# Fitting a nanobody to a strand and a helix

A protein surface that mixes charged groups, oily side chains and histidines poses an awkward chemical problem: a binder gains by shielding the oily parts from water, but pays for any polar group it buries without a partner. Here that mixture lies along a strand and a helix of the target, an ATP-binding region (ATPase domain) protein from Actinomycetes.

Target sequence: MSADFELRCTISPDLGYIRGLLSIHGRHHGLSGERLEDLLVAVNEAVTNVLDHGGRAGLVIARAHERGITVEVLDSGGGLTAEHLKAAHVDPTGKSGFGLWVIQHLCDQVTLEQTDRGSVLSLHFHHRPDAVDSQERRTTGKSGPRRATP

Starting nanobody (VHH): DVQLVESGGGLVQPGGSLRLSCAASGFTISTYTMSWFRQAPGKEREFIGAIYRIGDAEYYAVSEKGRFTISRDNSKNTLYLQMNSLRPEDTAVYYCAALESPFGFLGEENFDYWGQGTLVTVSS

Backbone model:
């Protein structure tokens, strides 16, 4: 049985440090190639949002478990709302909108929670059963879900 | 030259708390990734967590569900482990360790320096 692990980083302008630690631990816990890069890009955008548009302070908590990796980005200022996510999903042309759009398209799931310590953006990256097909996913549309009819 | 000396171990009742200290000499702990490990009788040494050399990034094995917190005081060149809600299964020798490499995996074979250990016994 795999142990669960937790990495905690205080948000700072040194994005290379956060990326380095996430790369090491993401790879150790089975995330590699394109999925690891997707995680690193998504977290980079989330942290930049806190620094540029949020409370400029917060915490990154990455949790590795058997089902995948979840990264929580706490913004102590609490400025990010569900309306921001919805607006960015529809039209990414604003500066803060593009970053939020990127996050939503790279993650398997994105959730947002308001807490007494601030807003928590949760980025979910599930383990994938077939790494060979990761290139295929990259080439399919990013602007909308594919509708399937059984 | 280089020494890590743990202290603060002892006998504690279940539910109690202890703070372990690891005094470093011969190097500056702020330039190393510092870690705590433990070894229960008859078991292999187990990683508890680490605090990275730059910033305040902390990495934990989450089996203890946040009962343990690592911190350091660079002015005293000392690493700490705060242990709360202690249970009999926390009984072990606790070791601190130091790793110079900034981005290595935290397997015990990669650590450069080790302390002698301090015994923690959790018993009624």
């Amino acid at each position: 049985m795999s142990a669960d692990f937790e990495l905690r980083c205080t948000i700072s302008p040194d994005l290379g440090y956060i990326r380095g630690l996430l790369s090491i631990h993401g790879r150790h816990h089975g995330l590699s190639g394109e999925r690891l890069e997707d995680l690193l890009v998504a977290v980079n955008e989330a942290v930049t949002n806190v620094l540029d548009h949020g409370g400029r302070a917060g915490l990154v908590i990455a949790r590795a478990h058997e089902r995948g990796i979840t990264v929580e980005v706490l913004d102590s200022g609490g400025g990010l709302t569900a309306e921001h996510l919805k607006a960015a999903h529809v039209d990414p042309t604003g500066k803060s909108g593009f970053g939020l759009w990127v996050i939503q398209h790279l993650c398997d799931q994105v959730t947002l929670e308001q807490t007494d310590r601030g807003s928590v953006l949760s980025l979910h990256f599930h383990h994938r059963p077939d790494a060979v097909d990761s290139q295929e996913r990259r080439t399919t549309g990013k602007s909308g879900p594919r509708r399937a009819t059984p | 030259d280089v020494q890590l000396v743990e202290s603060g171990g002892g006998l504690v009742q279940p539910g109690g708390s202890l703070r372990l200290s690891c005094a470093a000499s011969g190097f500056t702990i702020s330039t190393y990734t510092m870690s705590w490990f433990r070894q229960a009788p008859g078991k292999e040494r187990e990683f508890i967590g680490a605090i990275y050399r730059i910033g305040d990034a902390e990495y934990y094995a989450v089996s203890e569900k946040g009962r343990f917190t690592i911190s350091r005081d660079n002015s005293k060149n000392t690493l700490y482990l705060q242990m709360n809600s202690l249970r009999p299964e926390d009984t072990a020798v606790y070791y601190c360790a130091a790793l110079e490499s900034p981005f290595g995996f935290l397997g015990e074979e990669n650590f450069d320096y080790w302390g002698q250990g301090t015994l923690v016994t959790v018993s009624s």

All structures and outcomes here are computed, and none has been checked by experiment. Numbering is sequential along each chain and follows no antibody scheme. Residues belong to the binder unless marked as the target's. Each mutant is made from, and compared with, the current lead, which at first is the starting design.

## The CDR loops

Is the mutant with glutamine in place of Tyr52, lysine in place of Asp56, leucine in place of Tyr59 and serine in place of Phe105 predicted to bind more strongly?

Result: No, it is predicted to bind far more weakly, with no reliable pose. In CDR2 of the current lead, Tyr52 hydrogen-bonds to target His25, while Tyr59 lies across the strand and bonds to target His29. In CDR3, Phe105 rests on target His28. Losing these rings plausibly hollows out the interface, though no change can be blamed alone.

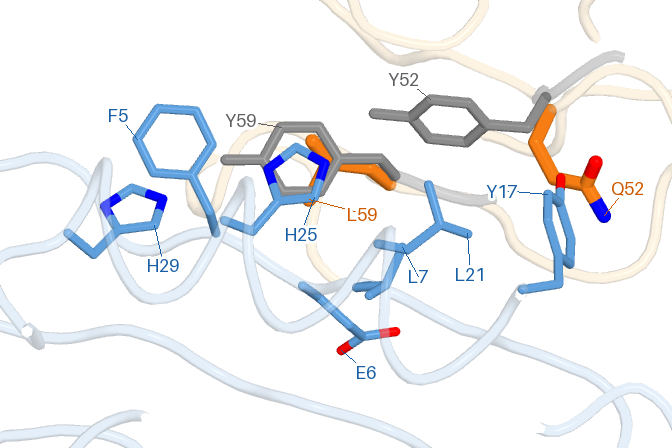
Leucine in place of Tyr59 and glutamine in place of Tyr52 are overlaid on the earlier pose, with old side chains gray, new ones orange, and target residues, including Leu21, His25 and His29, blue. The close-ups each come from a single predicted structure, whose polar contacts are dashed; some don't hold up in repeat predictions, and the text doesn't count them.

Are phenylalanine in place of Ile29, glycine in place of Ile54, isoleucine in place of Phe105 and proline in place of Leu106 together a help, a hindrance, or neither?

Result: A predicted help, and this mutant becomes the current lead. Ile105 packs against target Ile24, while Pro106 takes over target His28. Gly54 gives up contact with target Tyr17, but Arg53 now meets that ring and forms a salt bridge with target Asp14, and Asp56 pairs backbones with target Thr10. Glycine may let CDR2 settle differently. Position 29, in CDR1, stays out of contact.

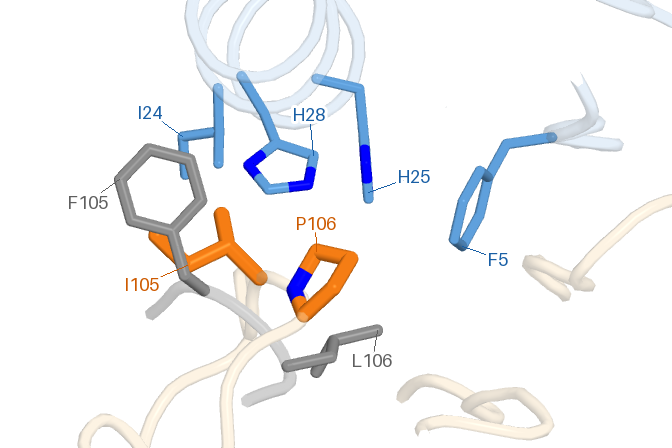
Isoleucine in place of Phe105 and proline in place of Leu106 appear with target Ile24, His25 and His28.

Is it true that tryptophan in place of Ala57, glutamate in place of Tyr59 and tyrosine in place of both Ile105 and Pro106 would leave binding unaffected?

Result: No, predicted binding drops sharply, and no dependable pose emerges. Ala57 normally sits against target Cys9, where tryptophan may not fit, and glutamate probably cannot reproduce the broad packing of Tyr59. The new tyrosines could also crowd the helix.

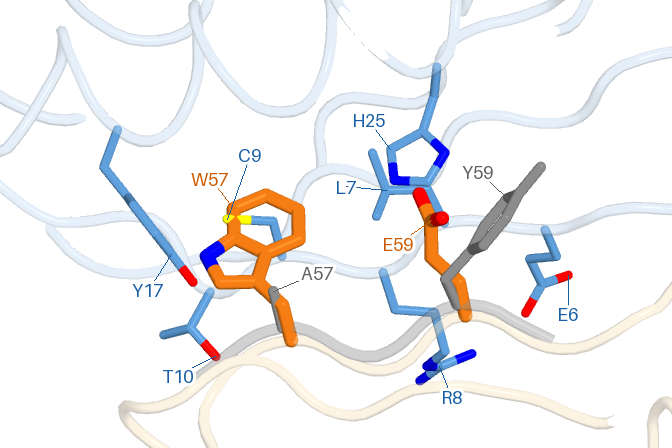
Glutamate in place of Tyr59 and tryptophan in place of Ala57 are overlaid near target Leu7, Cys9 and His25.

## CDR3 and the helix

What would you expect arginine in place of Glu100, leucine in place of Pro102, proline in place of Ile105 and threonine in place of Gly107 to do to binding?

Result: Weaken it greatly, according to the prediction. Position 105 loses target Ile24, none of the new residues makes a lasting contact, and the binder shifts, taking Tyr59 off target Glu6. Proline's restricted backbone or the charge reversal at 100 may reshape CDR3.

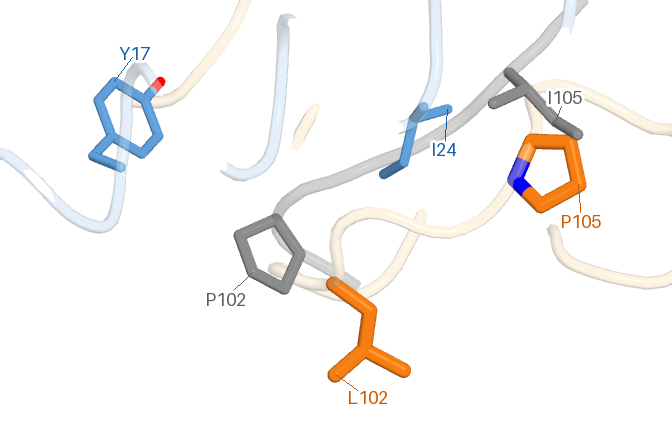
Leucine in place of Pro102 and proline in place of Ile105 appear with target Tyr17 and Ile24.

Is the mutant with just leucine in place of Pro102 and threonine in place of Gly107 predicted to bind more strongly?

Result: Yes, predicted binding improves, making this the current lead. Leu102 only brushes target Tyr17 and Leu21, as proline does, and Thr107 grazes target His28. Ile105, however, now packs against target His25 and His28, suggesting an indirect benefit through loop shape. The preceding loss therefore points to Arg100, Pro105 or both.

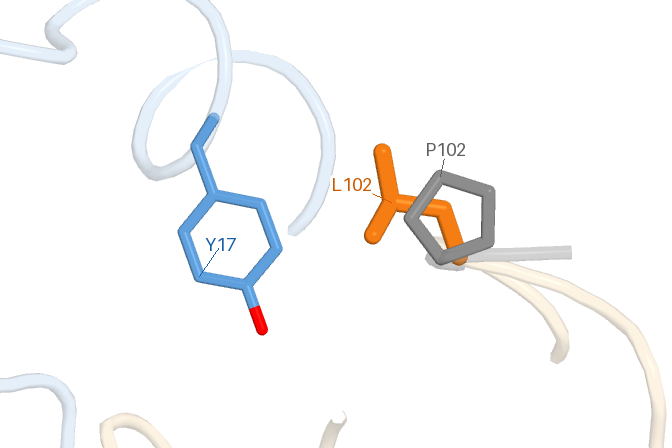
Leucine in place of Pro102 appears with target Tyr17.

Are lysine in place of Gly104 and methionine in place of Phe111 a help, a hindrance, or neither?

Result: A help in the model, and both join the current lead. Lys104 just reaches target Ile24, and position 111 stays clear of the target. Arg53 loses its salt bridge, while Ala57 and Phe103 leave target Tyr17, so the contacts do not explain the gain.

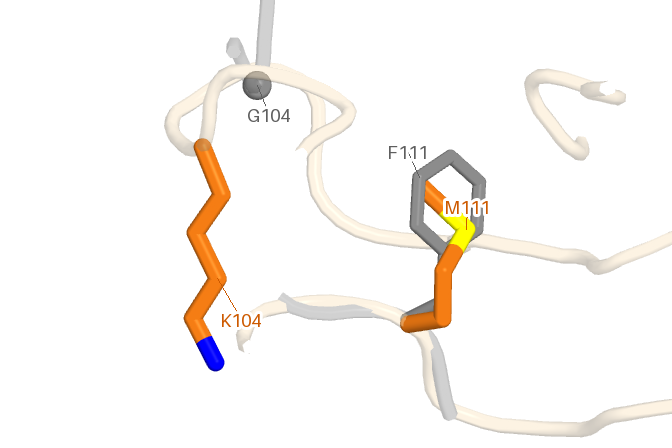
Lysine in place of Gly104 and methionine in place of Phe111 appear with the old binder overlaid on the new pose.

## Around the target's histidines

Is it true that aspartate in place of Tyr59 and tyrosine in place of Ile105 would leave binding unaffected?

Result: No, computed binding falls steeply. Asp59 keeps target Leu7 and hydrogen-bonds to target His25, but loses target Phe5, Glu6 and His29. Tyr52 also loses its hydrogen bond. Tyr105 spreads along the helix and bonds to target His29, yet these added contacts apparently cannot compensate.

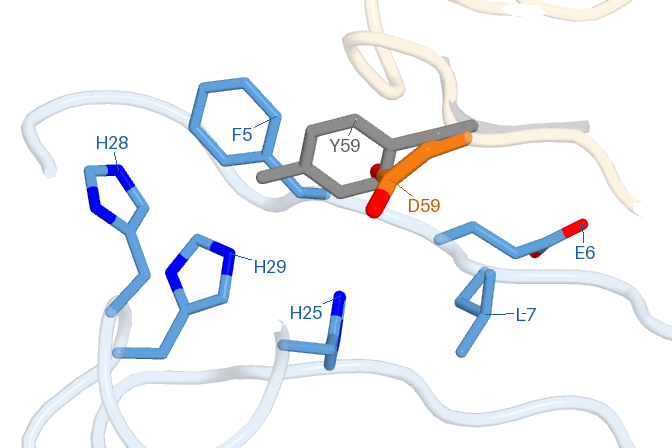
Aspartate in place of Tyr59 appears with target Phe5, Leu7, His25 and His29.

What would you expect histidine in place of Tyr52 and leucine in place of Phe103 to do to binding?

Result: Weaken it markedly, in the model. His52 still packs against target Leu21, but hydrogen-bonds to target Tyr17 instead of His25, and Tyr59 slips off target Glu6. Position 103 skims target Ile24 either way, so the shorter reach at 52 is the likelier cause.

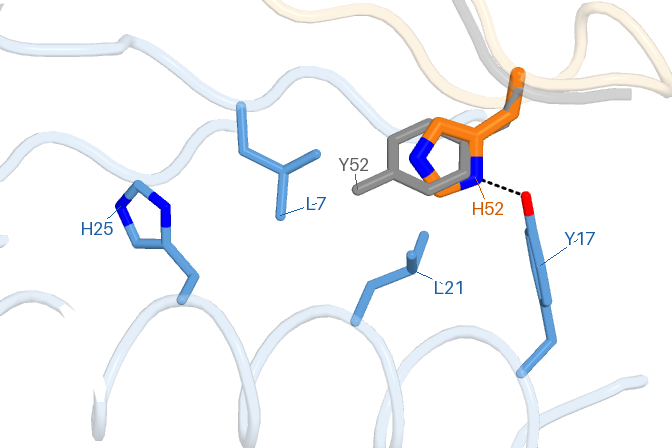
Histidine in place of Tyr52 appears with target Tyr17, Leu21 and His25.

Is the mutant with alanine in place of Lys104 and arginine in place of Pro106 predicted to bind more strongly?

Result: No, its predicted binding is much weaker. Ala104 loses a faint contact, while Arg106, unlike proline, hydrogen-bonds to target His28 and His29. Along the strand, however, Phe47 leaves target Phe5, Tyr59 leaves target Glu6, and Val62 loses its backbone bond to target Asp4. The gain at the helix seems to come at the strand's expense.

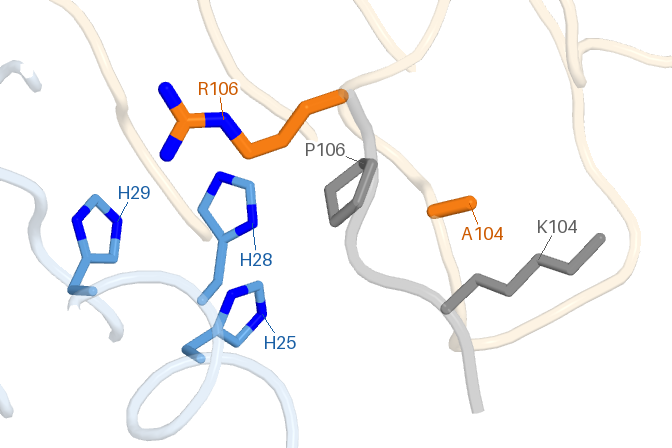
Arginine in place of Pro106 and alanine in place of Lys104 appear with target His25, His28 and His29.

## Across strand and helix

Are glutamate in place of Ala57 and valine in place of Ile105 a help, a hindrance, or neither?

Result: A major predicted hindrance, leaving the binder's placement uncertain. Glutamate may force bulk and charge into the space beside target Cys9, while valine offers less surface to target His25 and His28. Their effects cannot be separated.

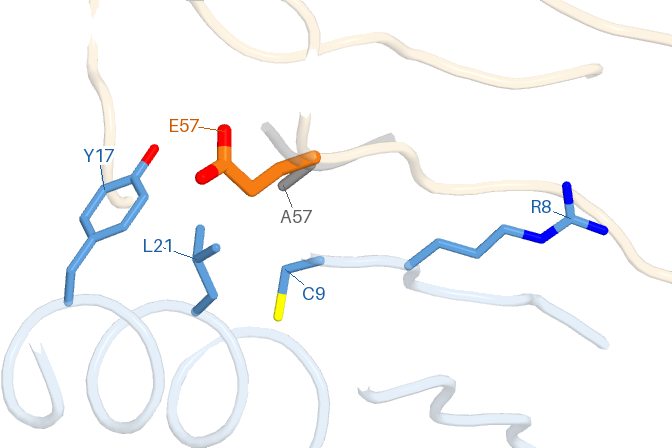
Glutamate in place of Ala57 appears with target Arg8, Cys9 and Tyr17.

Is it true that histidine in place of both Pro106 and Thr107 would leave binding unaffected?

Result: No, modelled binding drops a long way. Pro106 only grazes target His25, whereas His106 packs against target His28, which Ile105 loses. Position 107 remains marginal. The new ring may displace isoleucine, or the loop may miss proline's stiffness.

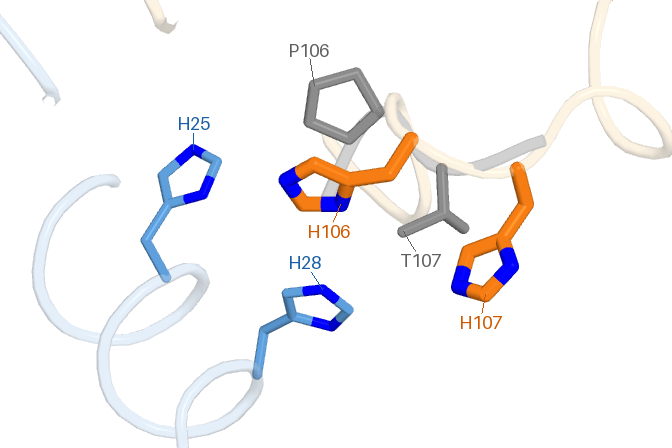
Histidines in place of Pro106 and Thr107 appear with target His25 and His28.

What would you expect isoleucine in place of Tyr52, lysine in place of Asp56, threonine in place of Ile105 and serine in place of Thr107 to do to binding?

Result: Weaken it severely, by prediction, with no trustworthy pose. Isoleucine cannot supply the hydrogen bond from Tyr52 to target His25, and threonine makes a packing position more polar. Lysine may also disturb position 56, where aspartate bonds to target Tyr17 and the backbone of target Thr10.

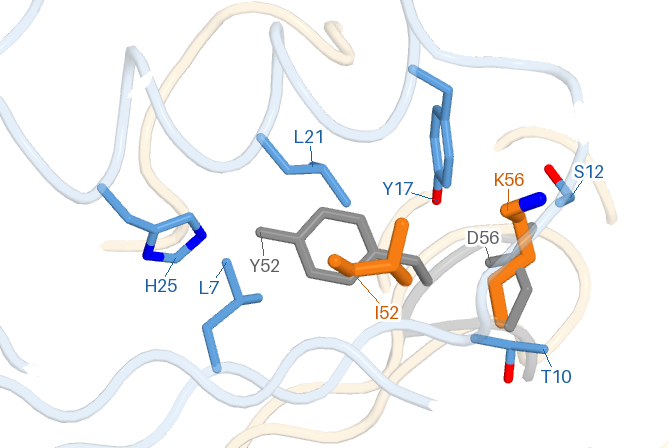
Lysine in place of Asp56 and isoleucine in place of Tyr52 are overlaid near target Thr10, Tyr17, Leu21 and His25.

Is the mutant with asparagine in place of Tyr52 and alanine in place of Ile105 predicted to bind more strongly?

Result: No, it is predicted to bind far more weakly and cannot be placed reliably. Both original residues meet target His25, with Tyr52 also covering target Leu21 and Ile105 covering target His28. Shortening both probably leaves the helix poorly held.

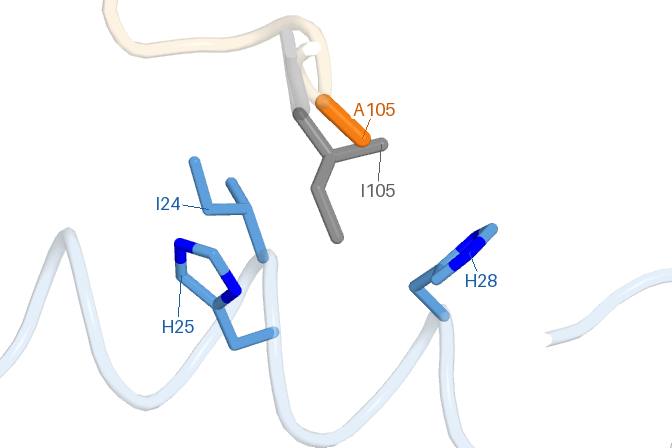
Alanine in place of Ile105 is overlaid near target Ile24, His25 and His28.

Are serine in place of Thr31, lysine in place of Glu100, leucine in place of Lys104 and proline in place of Ile105 a help, a hindrance, or neither?

Result: A large hindrance, as computed. Position 105 trades target His25 for Ile24, while Pro106 picks up that histidine. Position 104 stays peripheral, and 31 and 100 stay out of contact. These modest shifts do not explain so large a loss, though consecutive prolines may strain the loop.

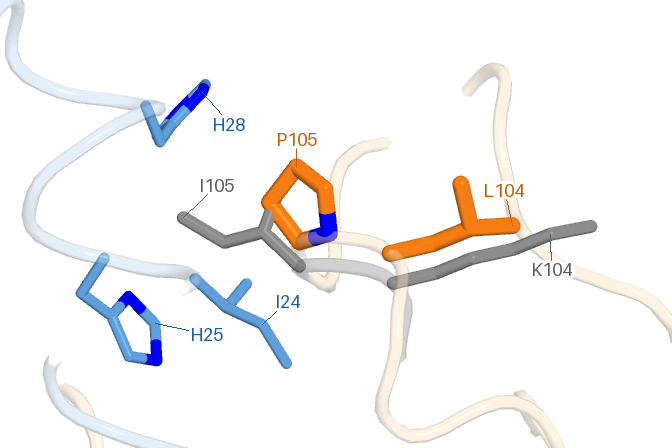
Proline in place of Ile105 and leucine in place of Lys104 appear with target Ile24, His25 and His28.

Is it true that phenylalanine in place of Ala57 and lysine in place of Glu58 would leave binding unaffected?

Result: No, predicted binding falls heavily, and no convincing pose is found. Phenylalanine may be too large beside target Cys9, as tryptophan and glutamate may be. Glu58 pairs backbones with target Arg8. Lysine could do the same, but would bring positive charge near that arginine.

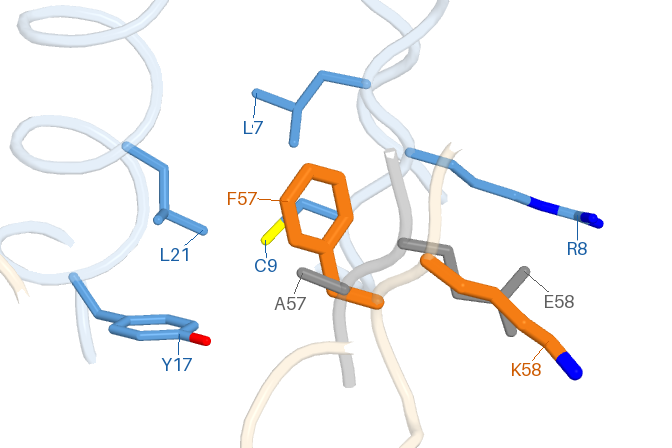
Phenylalanine in place of Ala57 and lysine in place of Glu58 are overlaid near target Arg8, Cys9 and Tyr17.

What would you expect arginine in place of both Leu99 and Glu100, leucine in place of Ile105 and serine in place of Thr107 to do to binding?

Result: Weaken it greatly, the model suggests. Leu105 keeps target His28 but exchanges target His25 for Ile24, and position 107 loses its light contact. Neither arginine engages the target, so any harm from them is presumably indirect, through charge or loop shape.

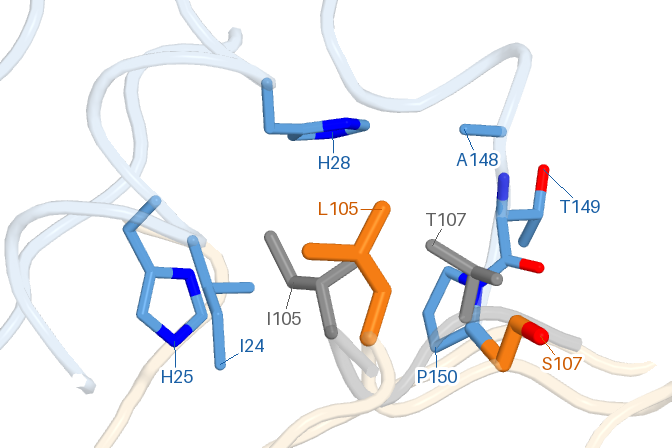
Leucine in place of Ile105 and serine in place of Thr107 appear with target Ile24, His25 and His28.

## CDR2 along the target's strand

Is the mutant with arginine in place of Glu58, tryptophan in place of Tyr59, arginine in place of Phe103 and valine in place of Pro106 predicted to bind more strongly?

Result: No, predicted binding is far weaker. Arg58 keeps the backbone pairing, Arg103 stays marginal and Val106 loses touch. Trp59 retains target Phe5 and His25 but loses target Glu6, Leu7 and His29. The binder shifts, and framework contacts with target Asp4 and Phe5 disappear. An aromatic ring alone may not suffice at 59.

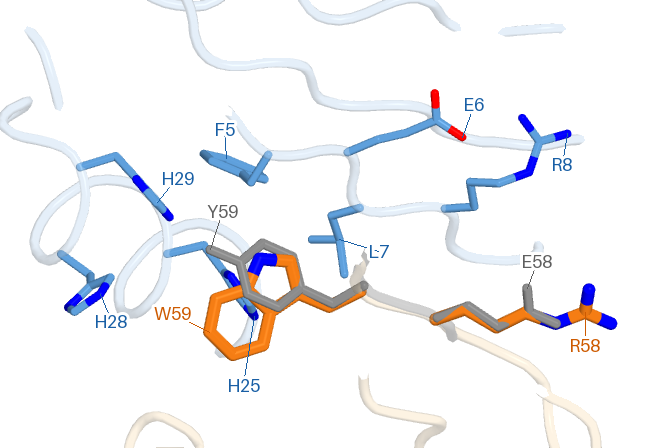
Tryptophan in place of Tyr59 and arginine in place of Glu58 appear with target Phe5, Arg8, His25 and His29.

Are lysine in place of Asp56 and proline in place of Glu58 a help, a hindrance, or neither?

Result: A severe predicted hindrance, with no settled pose. The original residues pair backbones with target Thr10 and Arg8. Proline lacks an amide hydrogen and may break that pairing, while lysine may forfeit aspartate's bond to target Tyr17.

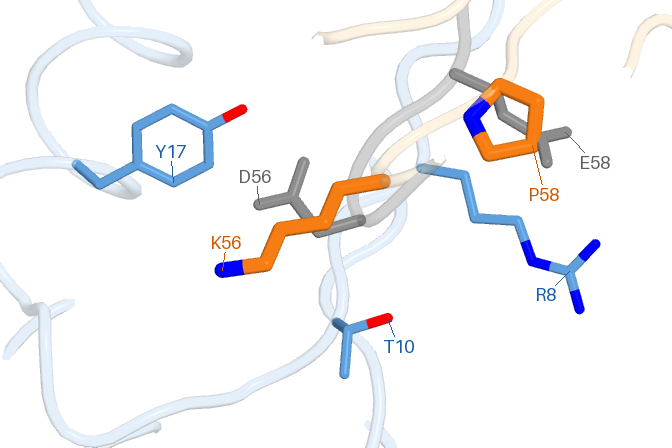
Lysine in place of Asp56 and proline in place of Glu58 are overlaid near target Arg8, Thr10 and Tyr17.

## The whole interface

The best design carries Phe29, Gly54, Leu102, Lys104, Ile105, Pro106, Thr107 and Met111. It is predicted to bind far better than the starting nanobody, and its interface is modelled with confidence.

Final sequence: DVQLVESGGGLVQPGGSLRLSCAASGFTFSTYTMSWFRQAPGKEREFIGAIYRGGDAEYYAVSEKGRFTISRDNSKNTLYLQMNSLRPEDTAVYYCAALESLFKIPTEENMDYWGQGTLVTVSS

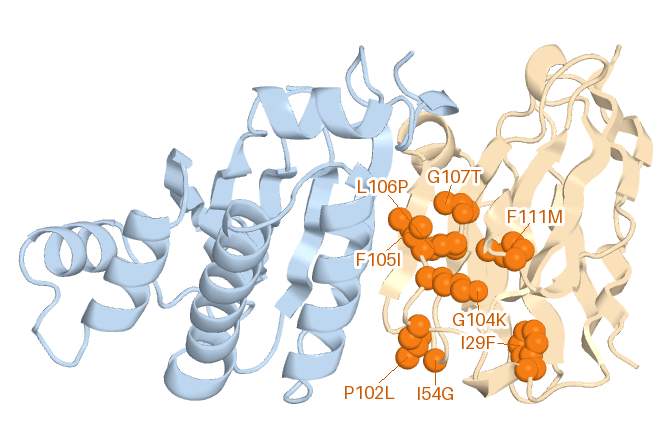
The final complex shows the target in pale blue, the binder in pale orange, and side chains that differ from the start as orange spheres.

The predictions favor a binder that pairs with the target's strand, with the backbones of Asp56, Glu58, Tyr60 and Val62 bonding to target Thr10, Arg8, Glu6 and Asp4. They favor small Ala57 against target Cys9, and aspartate at 56 beside target Tyr17. The framework adds support: Phe47 and Ala61 cover target Phe5, and Lys65 forms a salt bridge with target Glu6.

At the helix, they favor tyrosines at 52 and 59, which combine packing with hydrogen bonds to target His25 and His29. They also favor nonpolar Leu102 against target Tyr17, and Ile105, followed by Pro106 and Thr107, against target His25 and His28.

They disfavor replacing either tyrosine, bulk at 57, proline at 58 or 105, and positive charge at 56, 58, 100 or 106, although each warning rests on changes made in combination. New helix contacts appear to be a poor trade when they loosen the hold on the strand.